The target is PhoB, a bacterial transcriptional regulator of the phosphate regulon. The site combines a hydrophobic patch, largely on its helices, with loops rich in charged residues. The binder is a helical miniprotein of 67 residues that meets this site with its first two helices. All structures and outcomes here come from computation, not from experiment.

Target sequence: MDLTPREFDLLYYFARHPGEVFSRLELLDRVWGYQHDGYEHTVNTHINRLRTKIERDPAEPDIILTVWGKGYKFAVERKEAQP

Starting binder: SVDAFTALANRKVERAREDPGRAASLKRTAISLMDAYTRDAEGSDMSRAEKEEVYRQFREVRKKIAQ

Computed backbone of the complex, before any changes:
Amino acid sequence: MDLTPREFDLLYYFARHPGEVFSRLELLDRVWGYQHDGYEHTVNTHINRLRTKIERDPAEPDIILTVWGKGYKFAVERKEAQP
Amino acid sequence: SVDAFTALANRKVERAREDPGRAASLKRTAISLMDAYTRDAEGSDMSRAEKEEVYRQFREVRKKIAQ
Repeated sequence: MDLTPREFDLLYYFARHPGEVFSRLELLDRVWGYQHDGYEHTVNTHINRLRTKIERDPAEPDIILTVWGKGYKFAVERKEAQP
Repeated sequence: SVDAFTALANRKVERAREDPGRAASLKRTAISLMDAYTRDAEGSDMSRAEKEEVYRQFREVRKKIAQ
């Protein structure tokens, strides 16, 4: 199961910004572009598809994390791996 | 940071070993991520020393993919 171009762009964006929390609206702007025709639900849908393809267990993600009330972030692997 | 990016690529390789049905896809994803990072680094004002560190780390990941 290869990633679609949008799923790849989303993963790549997260990987470039480990530990940073992005709201759904920020992800729409940054990954889809400011002239996007998507909605916040579009982001949730893509996160779910991405998790299905890259997470060991999509129900218990350890790469793309939800920060309830705020959005999503990419998990930090090491303590010394600081921004 | 290339350290964090390399960690992601390594997790894809580790995941591929645990799931033979997805192994090829996960390895391709790791390679694509490293290629995109390298392309962005080549187009940046990153020093030669910094670029060589990227190449070195990604070469190690590629060795794991070949195992």

Each variant is made from the best design so far, the baseline, and compared with it. Replacements are always in the binder.

The first variant has arginine in place of Ser32 and lysine in place of Arg48. Ser32, on helix 2, rests against target Phe8, while Arg48, on helix 3, has no lasting contact with PhoB. The variant is predicted to bind better and becomes the baseline. Arg32 keeps the Phe8 contact and reaches the backbone of target Leu3 with a hydrogen bond. That bond may help, but neither replacement is tested alone.

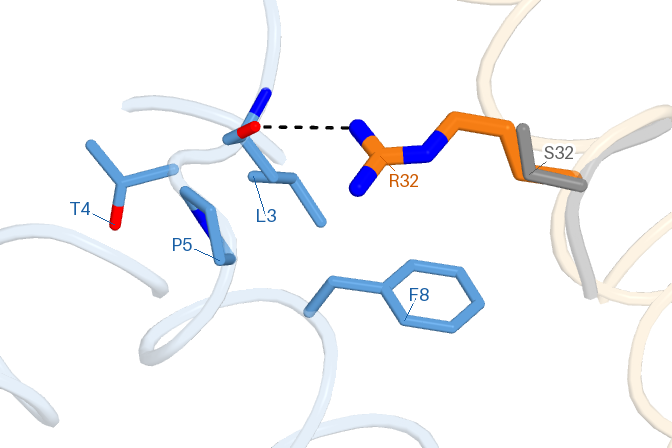
Arginine (orange) in place of Ser32 (gray), with target Leu3, Thr4, Pro5 and Phe8 in blue. The close-ups each come from a single predicted structure, whose polar contacts are dashed; the discussion ignores those that don't recur across predictions.

Next come glutamine in place of Ala7, a helix 1 residue with no steady partner, and methionine in place of Arg28, which forms a salt bridge from helix 2 to target Asp2. This pair comes out behind in the prediction. Gln7 only grazes target Glu77, and Met28 finds no partner. Binder Asp40 gains packing against target Tyr12, but probably too little to offset the lost charge pair.

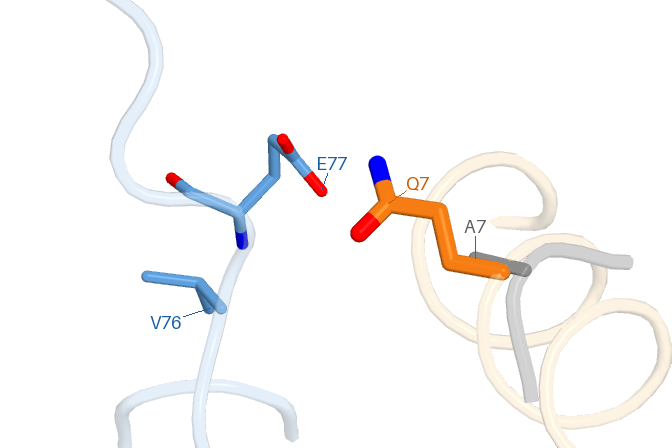
Glutamine in place of Ala7, near target Val76 and Glu77.

On helix 2, consider tyrosine in place of Thr29 and isoleucine in place of Arg32. Thr29 lightly brushes target Leu3 and Leu11, and Arg32 contacts target Leu3 and Phe8. Predicted binding is far worse. No reliable bound arrangement emerges, so new contacts cannot be read. A tyrosine ring may be too large for the space at 29, though the isoleucine could also contribute.

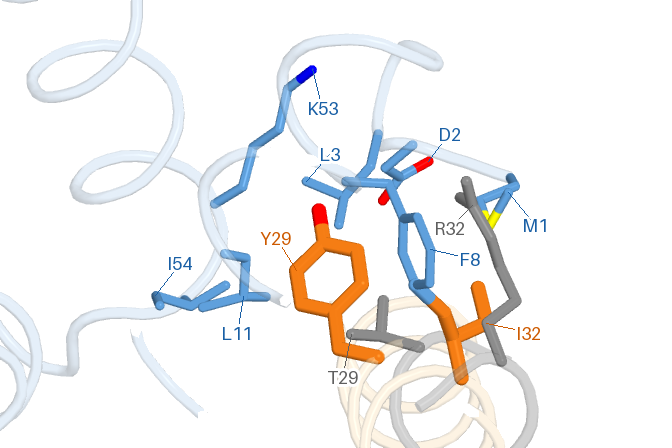
Tyrosine in place of Thr29 and isoleucine in place of Arg32, with target Leu3, Phe8 and Leu11 among the residues shown.

Helix 1 receives lysine in place of Arg15 and glutamine in place of Glu18. Arg15 hydrogen bonds to the backbone of target Ile54 and Glu55 and lies against target Arg56, with which Glu18 forms a salt bridge. The replacements are predicted to impair binding. Lys15 pairs with target Asp62, while Gln18 hardly reaches Arg56. Removing the negative charge beside that arginine is a plausible cause.

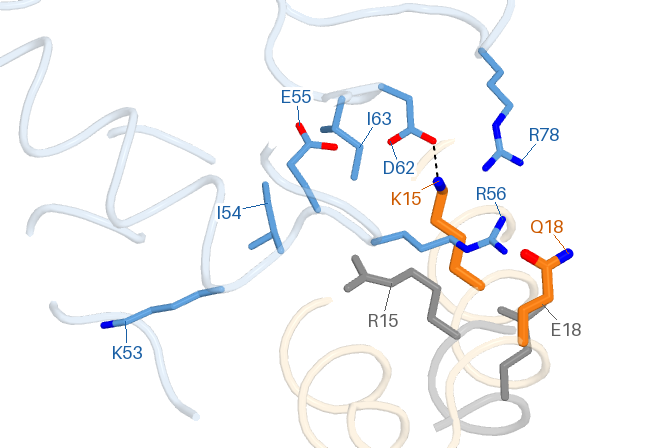
Lysine in place of Arg15 and glutamine in place of Glu18, around target Ile54, Glu55, Arg56 and Asp62.

Valine in place of Leu33 alters a helix 2 residue that nestles against target Phe8 and Leu11. The variant falls far behind in the prediction. Valine still touches Phe8 but loses Leu11. It is shorter than leucine and branches nearer the backbone, which suggests that this patch needs a particular reach and shape as well as hydrophobicity.

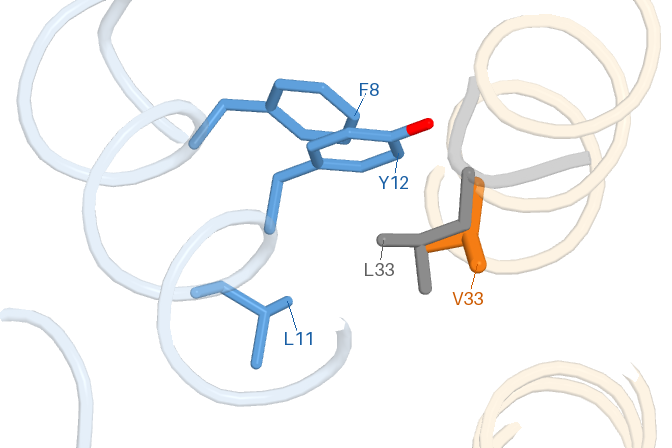
Valine in place of Leu33, facing target Phe8, Leu11 and Tyr12.

Now take tyrosine in place of Arg15 and glycine in place of Arg32. Both arginines bond to the target's backbone, the former at Ile54 and Glu55, the latter at Leu3. This design is predicted to bind worse. Tyr15 lies against target Arg56 and hydrogen bonds to target Asp62, which loses its salt bridge to binder Arg11. Gly32 scarcely meets target Phe8. The lost bridge, the thinner packing and glycine's tendency to loosen helices could each play a part.

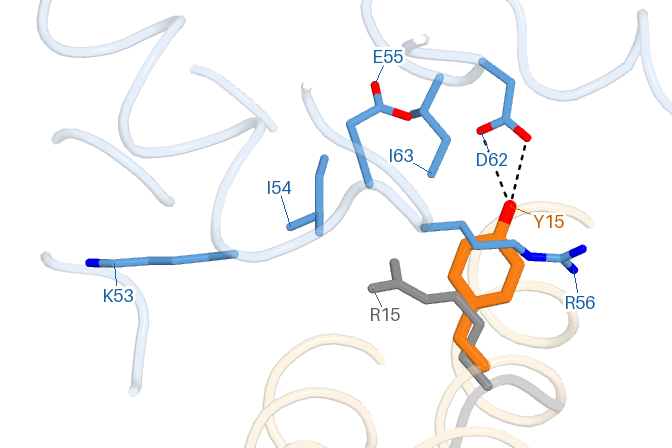
Tyrosine in place of Arg15, near target Ile54, Arg56 and Asp62.

Another variant puts tryptophan in place of both Arg11 and Asp40. Arg11, on helix 1, bonds to the side chain and backbone of target Asp62 and touches target Ile63. Asp40, on helix 2, hydrogen bonds to target Tyr12 and pairs with target Arg16. The change is predicted to impair binding severely, and the complex cannot be modelled with confidence. Bulky neutral rings cannot form either salt bridge, a likely reason, although the share of each position is unknown.

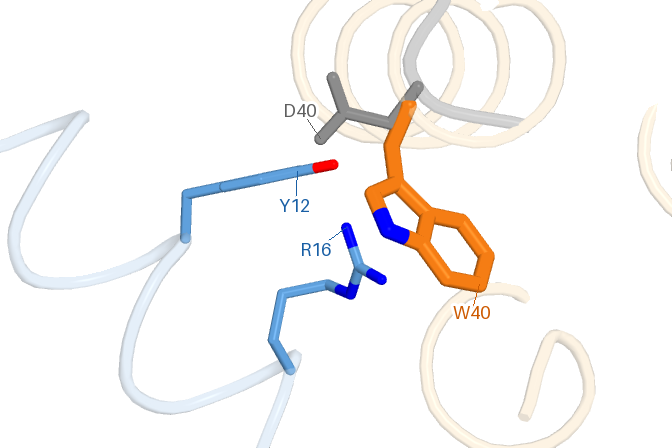
Tryptophan in place of Asp40, overlaid on the baseline's pose beside target Tyr12 and Arg16.

Lysine is then tried in place of both Arg17, which has no stable contact from helix 1, and Arg32, the partner of target Leu3 and Phe8. The prediction is about level, and the baseline stays. Lys32 retains the packing against Phe8 without the bond to Leu3, so that hydrogen bond appears dispensable.

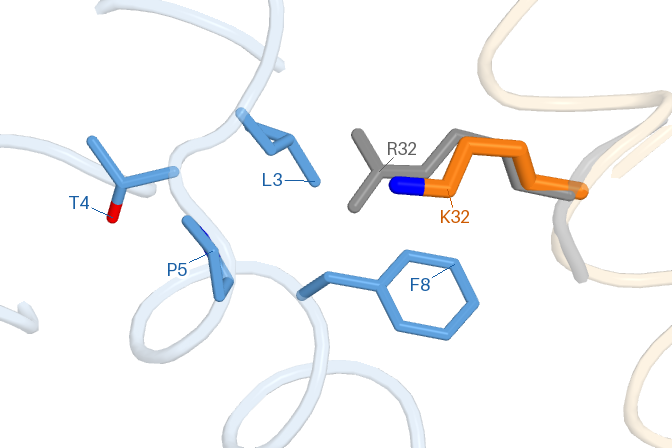
Lysine in place of Arg32, near target Leu3 and Phe8.

Asparagine in place of Tyr37 changes a helix 2 residue that lies along target Arg16. The variant is predicted to bind far worse, with no dependable placement on the target. An aromatic ring offers arginine a broad surface to lean on, which a small polar amide presumably cannot supply.

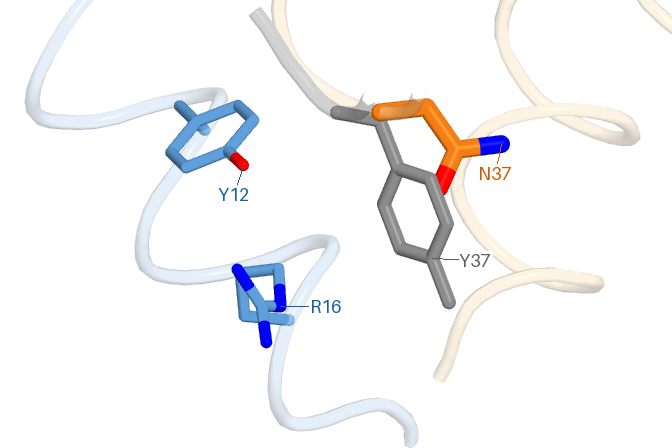
Asparagine in place of Tyr37, overlaid on the baseline's pose with target Tyr12 and Arg16.

One position earlier comes leucine in place of Ala36. The alanine sits against target Phe8 and Tyr12, and its backbone hydrogen bonds to Tyr12. Leucine comes out far behind in the prediction, and its contacts are too uncertain to describe. The helix probably passes so close to these rings that a large side chain has no room.

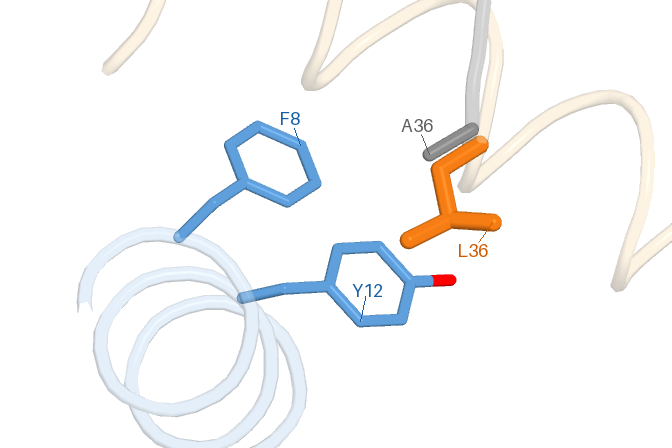
Leucine in place of Ala36, beside target Phe8 and Tyr12.

Phenylalanine in place of Leu33 is combined with glycine in place of Asp40. The leucine contacts target Phe8 and Leu11, and the aspartate bonds to target Tyr12 and Arg16. Predicted binding drops steeply, leaving no trustworthy model of the complex. A rigid ring may fit poorly where leucine sits, and glycine has no side chain to make polar bonds. Either could account for the result.

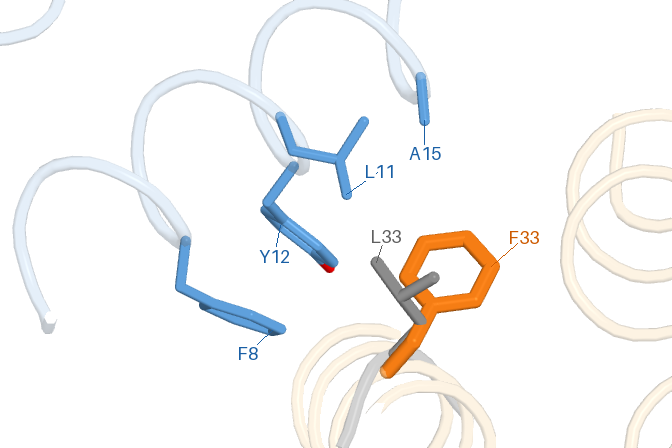
Phenylalanine in place of Leu33, overlaid on the baseline's pose near target Phe8, Leu11, Tyr12 and Ala15.

Early in helix 2, the next variant carries asparagine in place of Ser25. The serine touches target Met1 and hydrogen bonds to its backbone and to target Asp2. The replacement is predicted to impair binding. Asn25 rests against both residues but bonds to neither, suggesting that the short hydroxyl has a geometry the longer amide cannot match.

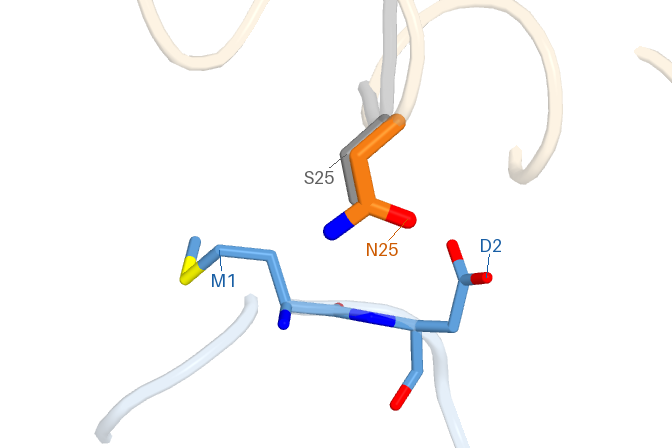
Asparagine in place of Ser25, with target Met1 and Asp2.

Isoleucine in place of Arg15 revisits the residue that bonds to the backbone of target Ile54 and Glu55 and leans on target Arg56. This variant comes out far ahead in the prediction and becomes the baseline. Ile15 keeps only the packing against Arg56, so the contacts alone do not explain the gain. Perhaps a compact hydrophobic group suits the carbon stem of Arg56 while removing a positive charge beside it. The earlier lysine kept that charge, and tyrosine was bulkier, though each came with a second replacement.

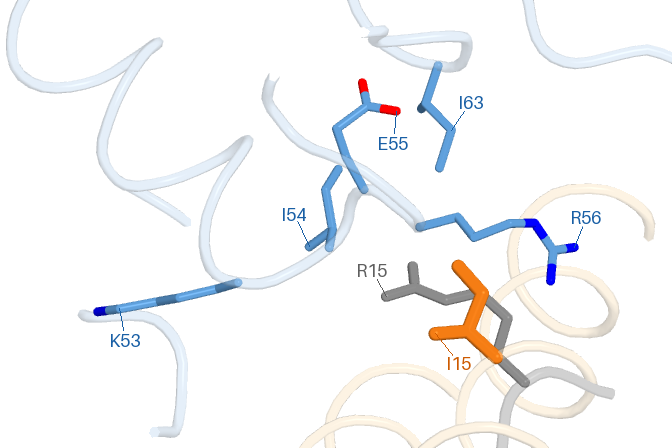
Isoleucine in place of Arg15, near target Ile54, Glu55, Arg56 and Ile63.

On helix 3, glutamate in place of Ala49 changes a residue with no regular contact with PhoB. Predicted binding is essentially unchanged, and the replacement is not kept. Glu49 finds no partner either. Binder Arg22 loses a hydrogen bond to the backbone of target Lys53, apparently at little cost.

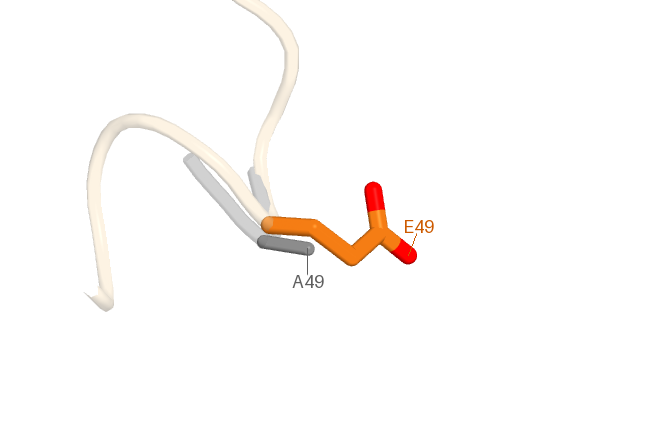
Glutamate in place of Ala49, with no target residue near enough to show.

Leucine in place of Lys12 comes with arginine in place of Lys51. Lys12, on helix 1, touches target Ile54 and bonds to its backbone, whereas Lys51, on helix 3, has no steady target partner. The pair is predicted to improve binding and is carried forward. Leu12 keeps the packing without the hydrogen bond, binder Leu26 now meets Ile54 too, and Arg51 remains unengaged. A fuller hydrophobic cluster around Ile54 is the likely explanation, although the two replacements are not separated.

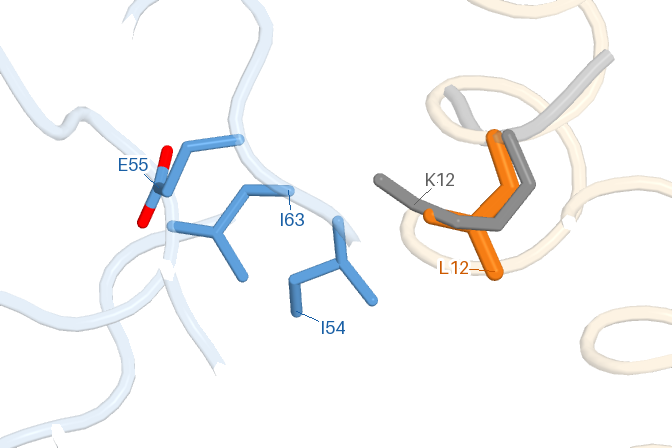
Leucine in place of Lys12, with target Ile54, Glu55 and Ile63.

Consider also lysine in place of Arg11 and serine in place of Arg32. Arg11 pairs with target Asp62 and touches target Ile63, close to the like charges of target Arg56 and Lys79. Arg32 still contacts target Leu3 and Phe8. The variant comes out about even in the prediction, so the baseline stands. Lys11 preserves the bridge and the packing, with only Arg56 still close as a like charge, and Ser32 keeps just the Phe8 contact. Unless the effects cancel, neither position seems to require arginine.

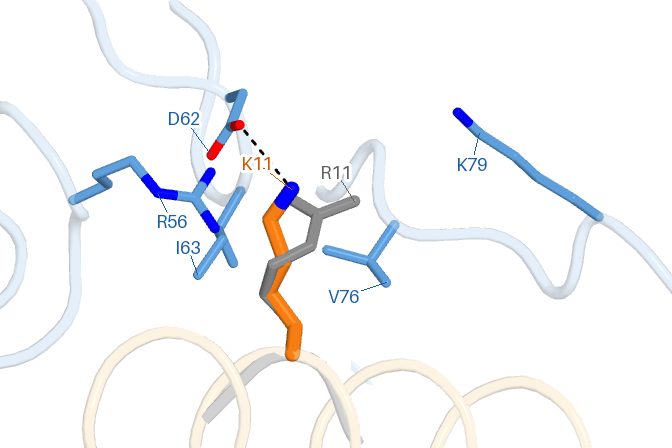
Lysine in place of Arg11, among target Arg56, Asp62, Ile63 and Lys79.

The best design therefore has leucine in place of Lys12, isoleucine in place of Arg15, arginine in place of Ser32, lysine in place of Arg48 and arginine in place of Lys51. It is predicted to bind far better than the starting design, with a confidently modelled interface.

Final binder: SVDAFTALANRLVEIAREDPGRAASLKRTAIRLMDAYTRDAEGSDMSKAEREEVYRQFREVRKKIAQ

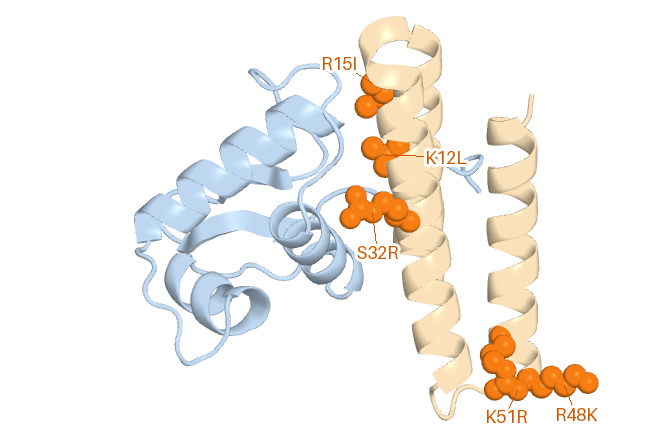
The final complex, with PhoB pale blue, the binder pale orange and the side chains that differ from the start as orange spheres.

Against this target, the predictions favor a closely fitted helix 2 over PhoB's Phe8, Leu11, Tyr12 and Arg16. Single replacements give the clearest evidence, supporting leucine at binder position 33, a small alanine at 36 and an aromatic tyrosine at 37, along with serine at 25 to bond to target Met1 and Asp2. On helix 1, they favor aliphatic side chains facing target Ile54 and Arg56: isoleucine at 15 and probably leucine at 12.

Around this core, the favored designs match charges, with binder Arg28 against target Asp2, Asp40 against target Arg16, Glu18 against target Arg56 and a positive residue at 11 against target Asp62. These preferences are less certain because they rest on paired replacements. Position 32 appears to accept arginine, lysine or serine. The predictions argue against adding bulk in the close-fitting middle of helix 2, shortening the side chains at 33 or 37, and exchanging the salt-bridging residues for neutral ones.